# Substitutions in a minibinder against a response regulator receiver

The starting design is an 83-residue minibinder that lays two strands and a helix against its target, a response regulator receiver from Cellulophaga.

Target: MIEYVEKACVIDDDPISVFGLKKVLRKTNLCKDIIVYQNGFEAITSLKELLEIKKNLPPIIFLDLNMPIMDGWDFLEDFIKIPETDRENVKIYIISSSVDPRDLLKAKSYSEVNNFFVKPITTTDIQKVIDEISQ

Starting design: QSLLDKSYIFYEEVVDRKGNPLRVGIEIDGKYHVNVIVYNKKTGLAYTSRVKIKNVADIDSAENLTLIYKEMAKLLKKLEAAQ

All structures and effects on binding described here are computed predictions, not laboratory measurements.

Target residues are always labelled as such; all others belong to the binder. Glu12, Val14, Val24, Ile26, Tyr69 and Met72 gather around target Phe19, while Tyr69, Met72 and Leu76 cover target Ile16. Phe10 rests on target Lys23 and Lys27. Salt bridges join Glu12 to target Arg26, Asp60 to target Lys23 and Lys27, and Arg17 to target Asp13.

Each mutant is made from, and compared with, the working design, meaning the best so far.

## Mutant 1

What follows from glycine in place of Glu12, tryptophan in place of Glu13 and glutamine in place of Met72?

Result: A large predicted loss, with no reliable placement of the binder. In the first strand, Glu12 had paired with target Arg26, and Glu13 had made a backbone hydrogen bond to target Lys22. Glycine may loosen that strand, and glutamine may be too polar for target Ile16 and Phe19.

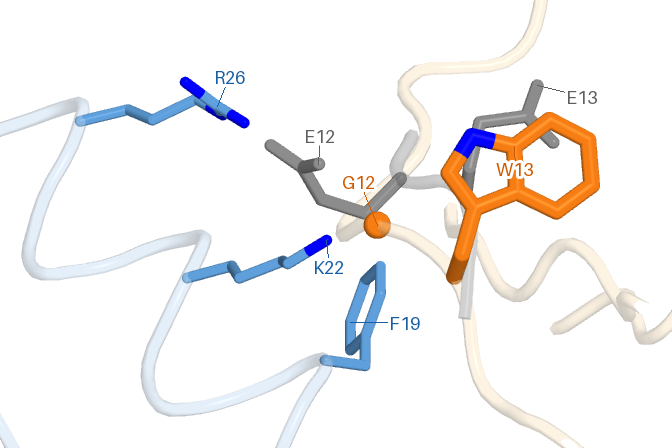
Gly12 and Trp13 laid onto the earlier pose near target Phe19, Lys22 and Arg26, with old side chains gray, new ones orange and target residues blue. In every panel, a dashed line is a polar contact in that particular model; some don't hold up in repeat predictions, and the text doesn't count them.

## Mutant 2

How does the binder fare with leucine in place of Val15 and proline in place of Thr48?

Result: Predicted affinity is higher, and this becomes the working design. Leu15 only grazes target Pro15 and Gln38, giving up valine's backbone hydrogen bond to the latter. Position 48, in the fourth strand, has no lasting target contact either way. Glu12 gains a salt bridge to target Lys22 and Phe10 takes over its packing against target Arg26, but the contacts offer no clear explanation.

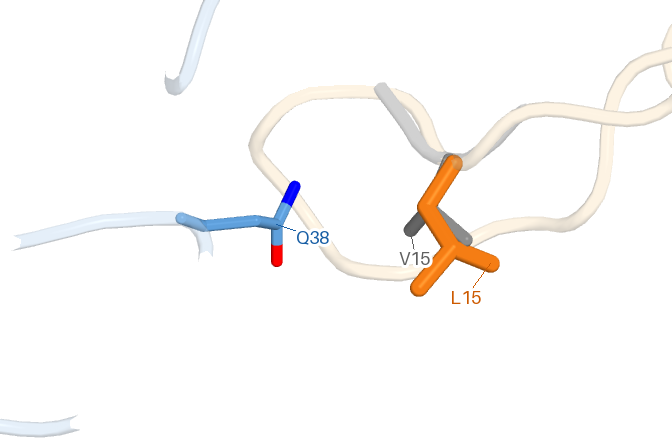
Leucine in place of Val15, beside target Gln38.

## Mutant 3

What about leucine in place of Phe10 and glutamate in place of Ala62?

Result: The pair is computed to be strongly unfavorable. Phe10 spanned target Phe19, Lys23 and Arg26, whereas leucine reaches only the lysine. On the helix, Glu62 meets target Pro120, while Glu12 loses its salt bridge to target Lys22. Either the missing ring or the added negative charge could be responsible.

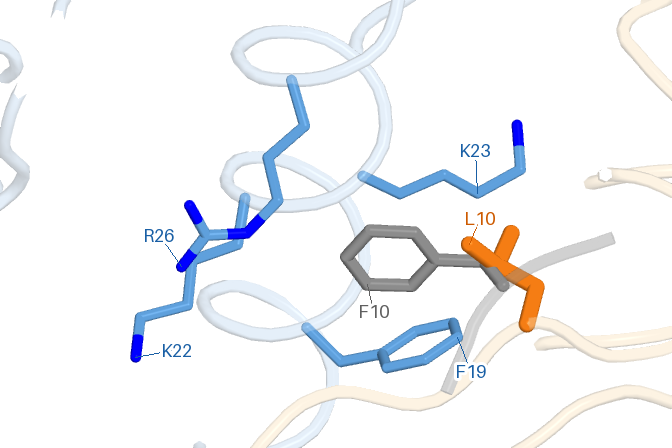
Leucine in place of Phe10, with target Phe19, Lys22, Lys23 and Arg26.

## Mutant 4

What happens with isoleucine in place of Phe10 and lysine in place of Tyr69?

Result: Predicted affinity is far lower, and the binder's position becomes uncertain. Tyr69 had reached from the helix across target Ile16, Phe19, Gly20 and Pro120. A charged lysine probably suits that nonpolar patch poorly, though the ring at position 10 disappears too.

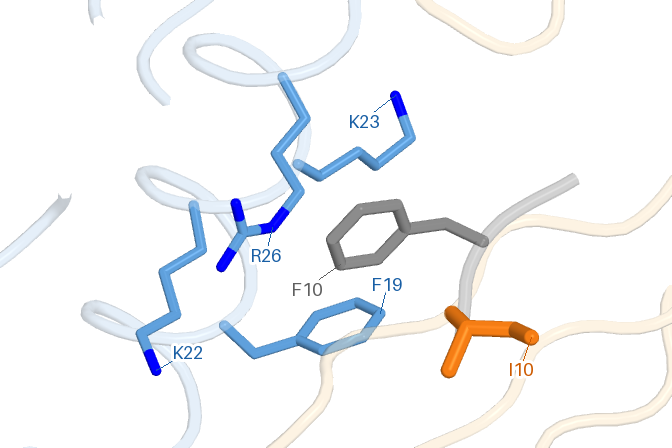
Isoleucine in place of Phe10, laid onto the earlier pose near target Phe19, Lys23 and Arg26.

## Mutant 5

What is the effect of glutamate in place of Phe10, valine in place of Leu22 and tyrosine in place of Leu65?

Result: The predicted loss is large, and no dependable complex emerges. The original side chains all supplied packing, including Leu22 against target Pro15 and Leu65 against target Pro120. Charge beside target Phe19, shorter reach at 22 or extra bulk at 65 might each contribute.

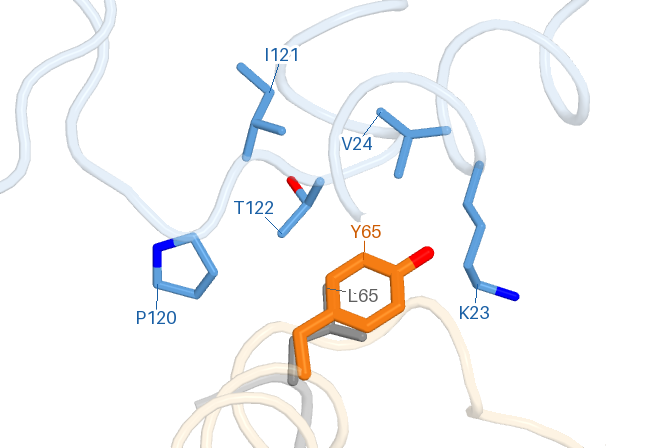
Tyrosine in place of Leu65, with target Lys23, Val24, Pro120, Ile121 and Thr122.

## Mutant 6

What comes of asparagine in place of Leu15, histidine in place of Leu22 and alanine in place of Asp60?

Result: This set is computed to be highly unfavorable, leaving the binding geometry unresolved. Alanine cannot make the salt bridges that linked the Asp60 loop to target Lys23 and Lys27. That is a plausible cost, as is a more polar neighbor for target Pro15.

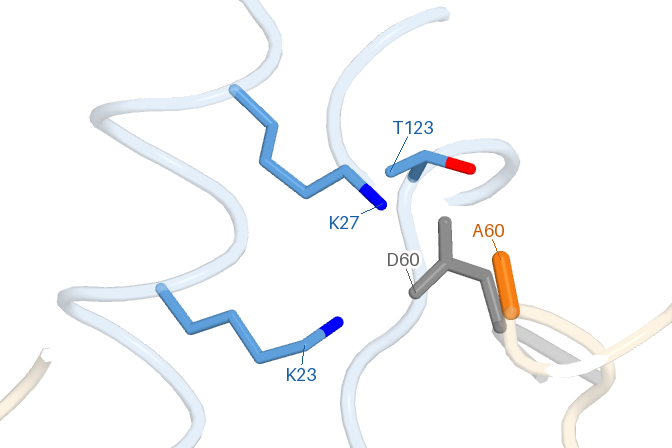
Alanine in place of Asp60, laid onto the earlier pose near target Lys23, Lys27 and Thr123.

## Mutant 7

How do tyrosine in place of Phe10, threonine in place of Asp16 and histidine in place of Leu76 compare?

Result: Predicted affinity is lower. Tyr10 keeps target Phe19 and Lys23 but loses target Arg26, and Thr16 retains the backbone hydrogen bond to target Gln38. His76 still lies against target Pro15 and Ile16, perhaps matching them less well than leucine. These modest contact changes leave the cause open.

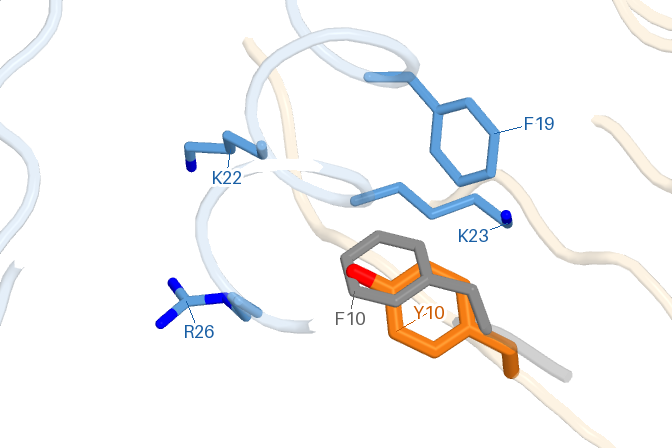
Tyrosine in place of Phe10, with target Phe19, Lys22, Lys23 and Arg26.

## Mutant 8

What follows from isoleucine in place of Glu13 and methionine in place of Leu76?

Result: A large predicted loss, without a trustworthy binding arrangement. Glu13 had bonded to target Lys22 through backbone, and methionine preserves the nonpolar character that Leu76 offered target Pro15 and Ile16. The earlier contacts do not explain so large an effect.

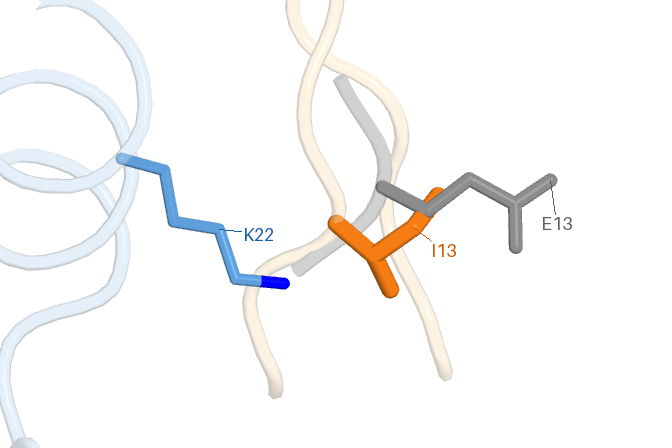
Isoleucine in place of Glu13, laid onto the earlier pose beside target Lys22.

## Mutant 9

What if the helix carries tyrosine in place of Met72 and serine in place of Ala73?

Result: Predicted affinity is much lower. Tyr72 still meets target Ile16 and Phe19, and Ser73, like alanine, only brushes target Ile16. However, Ile26 loses its hold on target Phe19 and Lys23, suggesting that the rigid ring disturbs neighboring packing.

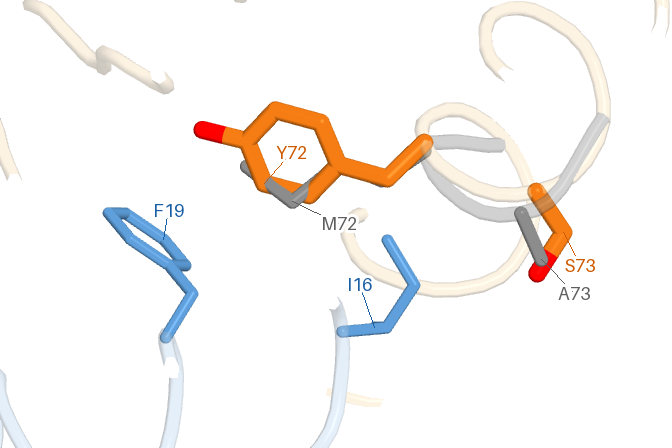
Tyrosine in place of Met72 and serine in place of Ala73, with target Ile16 and Phe19.

## Mutant 10

What if the second strand carries arginine in place of Val24 and threonine in place of Ile26?

Result: The change is computed to be very unfavorable. Both old residues lay against target Phe19, and neither replacement keeps a consistent target contact. The binder shifts, bringing Phe10 onto target Pro15 and Ile16. The pocket around target Phe19 apparently needs a nonpolar lining.

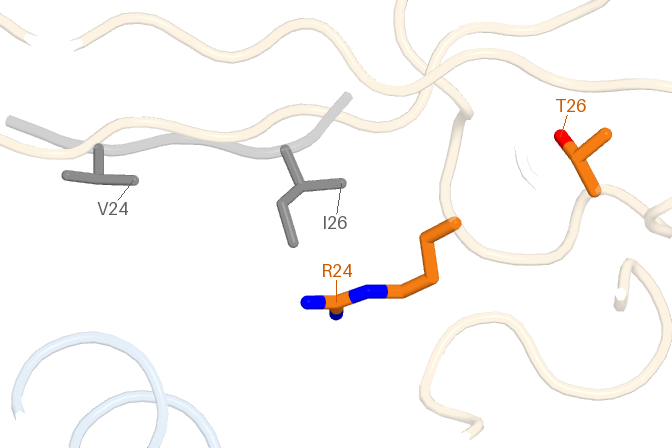
Arginine in place of Val24 and threonine in place of Ile26, with the old binder laid onto the new pose and no target residue near enough to draw.

## Mutant 11

What happens with isoleucine in place of Val24, lysine in place of Ala62 and serine in place of Ala73?

Result: A predicted gain, and all three substitutions enter the working design. Ala62 hardly reached the target. Lys62 lies along target Pro120 and Thr122, hydrogen-bonds to the backbone of target Val118 and Pro120, and forms a salt bridge with target Asp125. Its long, positively charged side chain seems well matched to these oxygen atoms. Ile24 and Ser73 keep their predecessors' contacts, so lysine is the likeliest contributor, though it is not tested alone.

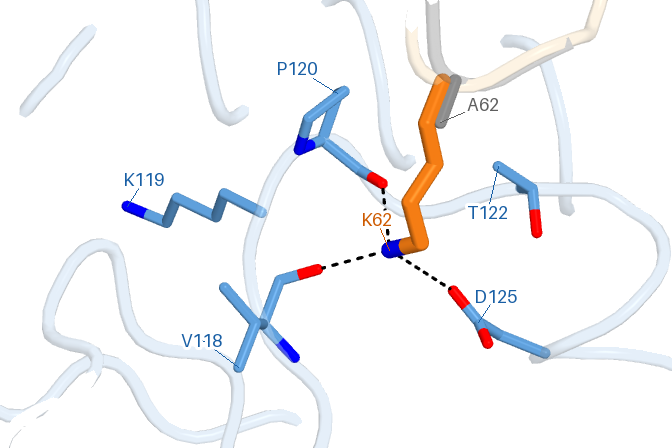
Lysine in place of Ala62, with target Val118, Pro120, Thr122 and Asp125.

## Mutant 12

What is the effect of leucine in place of Phe10, asparagine in place of Glu12 and serine in place of Val14?

Result: Predicted affinity is far lower. All three first-strand positions disengage. Gone are Phe10's packing on target Phe19 and Lys23, Glu12's salt bridges to target Lys22 and Arg26, and Val14's fit against target Pro15, Val18 and Phe19. Their individual costs cannot be separated.

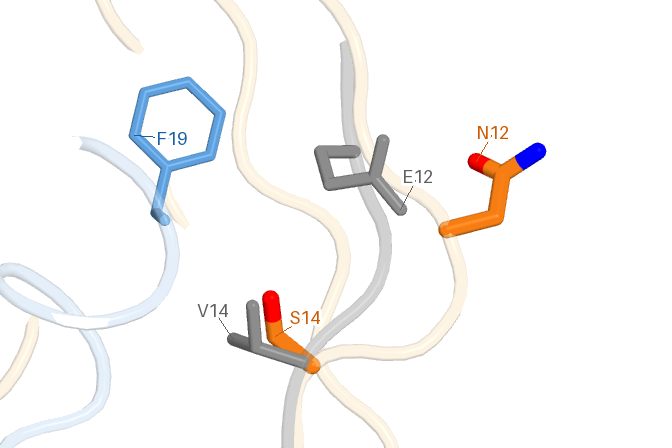
Asparagine in place of Glu12 and serine in place of Val14 near target Phe19, with the old binder laid onto the new pose.

## Mutant 13

What about valine in place of Ile24, leucine in place of Met72 and alanine in place of Ser73?

Result: Predicted affinity is essentially unchanged, and the working design stays. Val24 still touches target Phe19, and Leu72 covers target Ile16 and Phe19 as methionine did. Reverting positions 24 and 73 without evident cost supports Lys62 as the source of the earlier gain, unless Leu72 compensates.

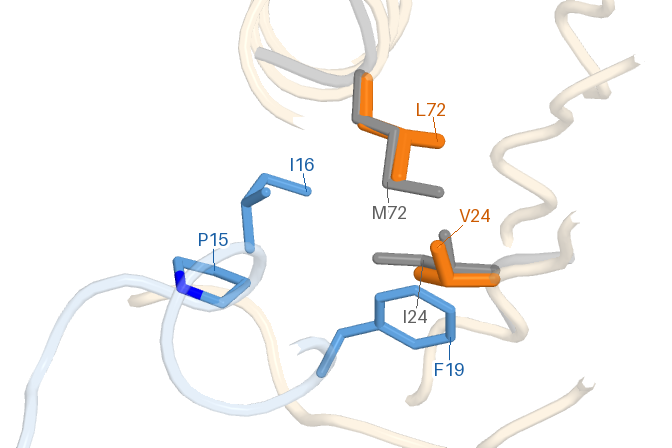
Leucine in place of Met72 and valine in place of Ile24, with target Pro15, Ile16 and Phe19.

## Mutant 14

How does the binder fare with proline in place of Phe10 and serine in place of Leu65?

Result: The pair is computed to be unfavorable. Pro10 gives up target Phe19 and Lys23, and proline generally fits strands poorly. Ser65 remains against target Pro120, but Lys62 no longer packs there. Thinner nonpolar cover at either site could account for the loss.

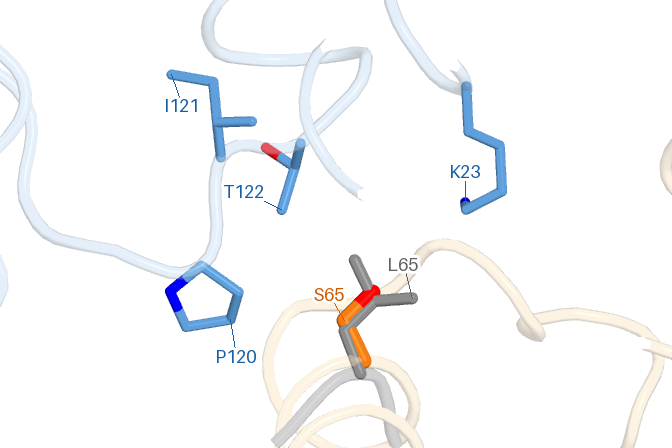
Serine in place of Leu65, with target Lys23, Pro120, Ile121 and Thr122.

## Mutant 15

What comes of alanine in place of Leu15, methionine in place of Ile24 and phenylalanine in place of Leu65?

Result: A predicted loss. Ala15 stays marginal, Met24 extends to target Pro15 and Ile16, and Phe65 adds target Lys23, Val24, Ile121 and Thr122. Meanwhile Met72 loses target Ile16. The longer side chains may crowd the interface, so wider contact need not mean a better fit.

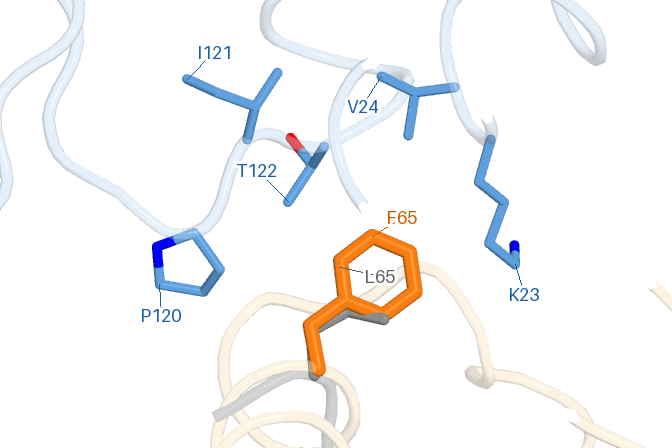
Phenylalanine in place of Leu65, with target Lys23, Val24, Pro120, Ile121 and Thr122.

## Mutant 16

What follows from valine in place of Ile24, alanine in place of Leu65 and methionine in place of Ser73?

Result: Predicted affinity is lower. Val24 keeps target Phe19, and Ala65 keeps target Pro120, but Lys62 stops packing on that proline. Met73 reaches target Ile16 as Leu76 leaves it. The same Lys62 change accompanied Ser65, hinting that leucine helps position the lysine.

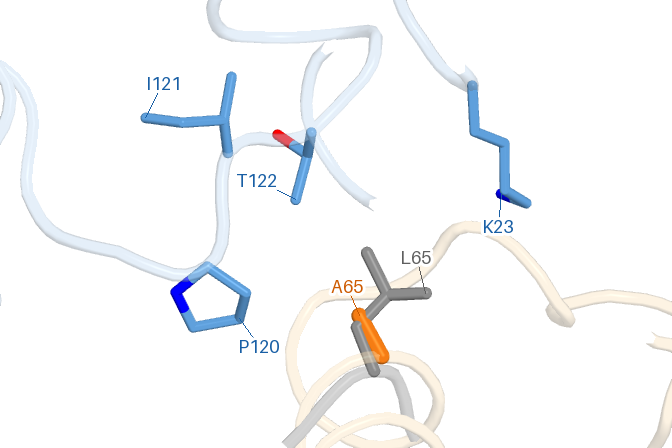
Alanine in place of Leu65, with target Lys23, Pro120, Ile121 and Thr122.

## What this target wants

The best design by predicted affinity is mutant 11, which differs from the start by Leu15, Ile24, Pro48, Lys62 and Ser73.

Final design: QSLLDKSYIFYEEVLDRKGNPLRIGIEIDGKYHVNVIVYNKKTGLAYPSRVKIKNVADIDSKENLTLIYKEMSKLLKKLEAAQ

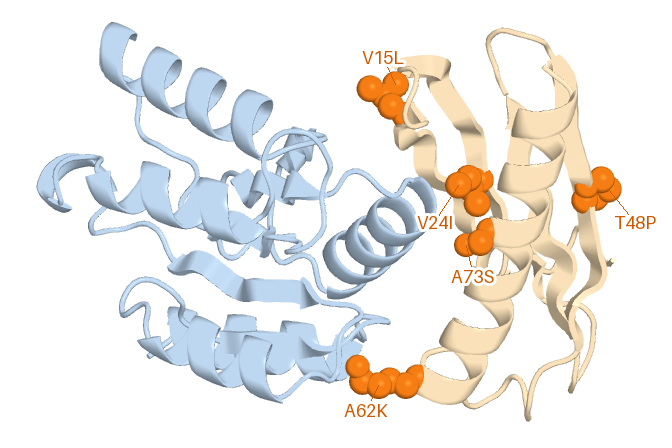
The final complex, with the target pale blue, the binder pale orange and side chains that differ from the start as orange spheres.

The predictions favor a largely nonpolar surface over target Pro15, Ile16 and Phe19, built from Phe10, Val14, Ile26, Tyr69 and Leu76, with valine or isoleucine at 24 and methionine or leucine at 72. Beside target Pro120 they favor medium-sized Leu65. Around this core they favor complementary charges: Glu12 for target Lys22 and Arg26, Asp60 for target Lys23 and Lys27, Arg17 for target Asp13 and Asp14, and Lys62 for target Asp125 and nearby backbone.

They disfavor replacing Phe10, putting polar or charged side chains in the nonpolar lining, removing the acids at 12 or 60, shrinking Leu65, and adding rings at 65 or 72. Because every mutant combines substitutions, these preferences for single positions remain inferences.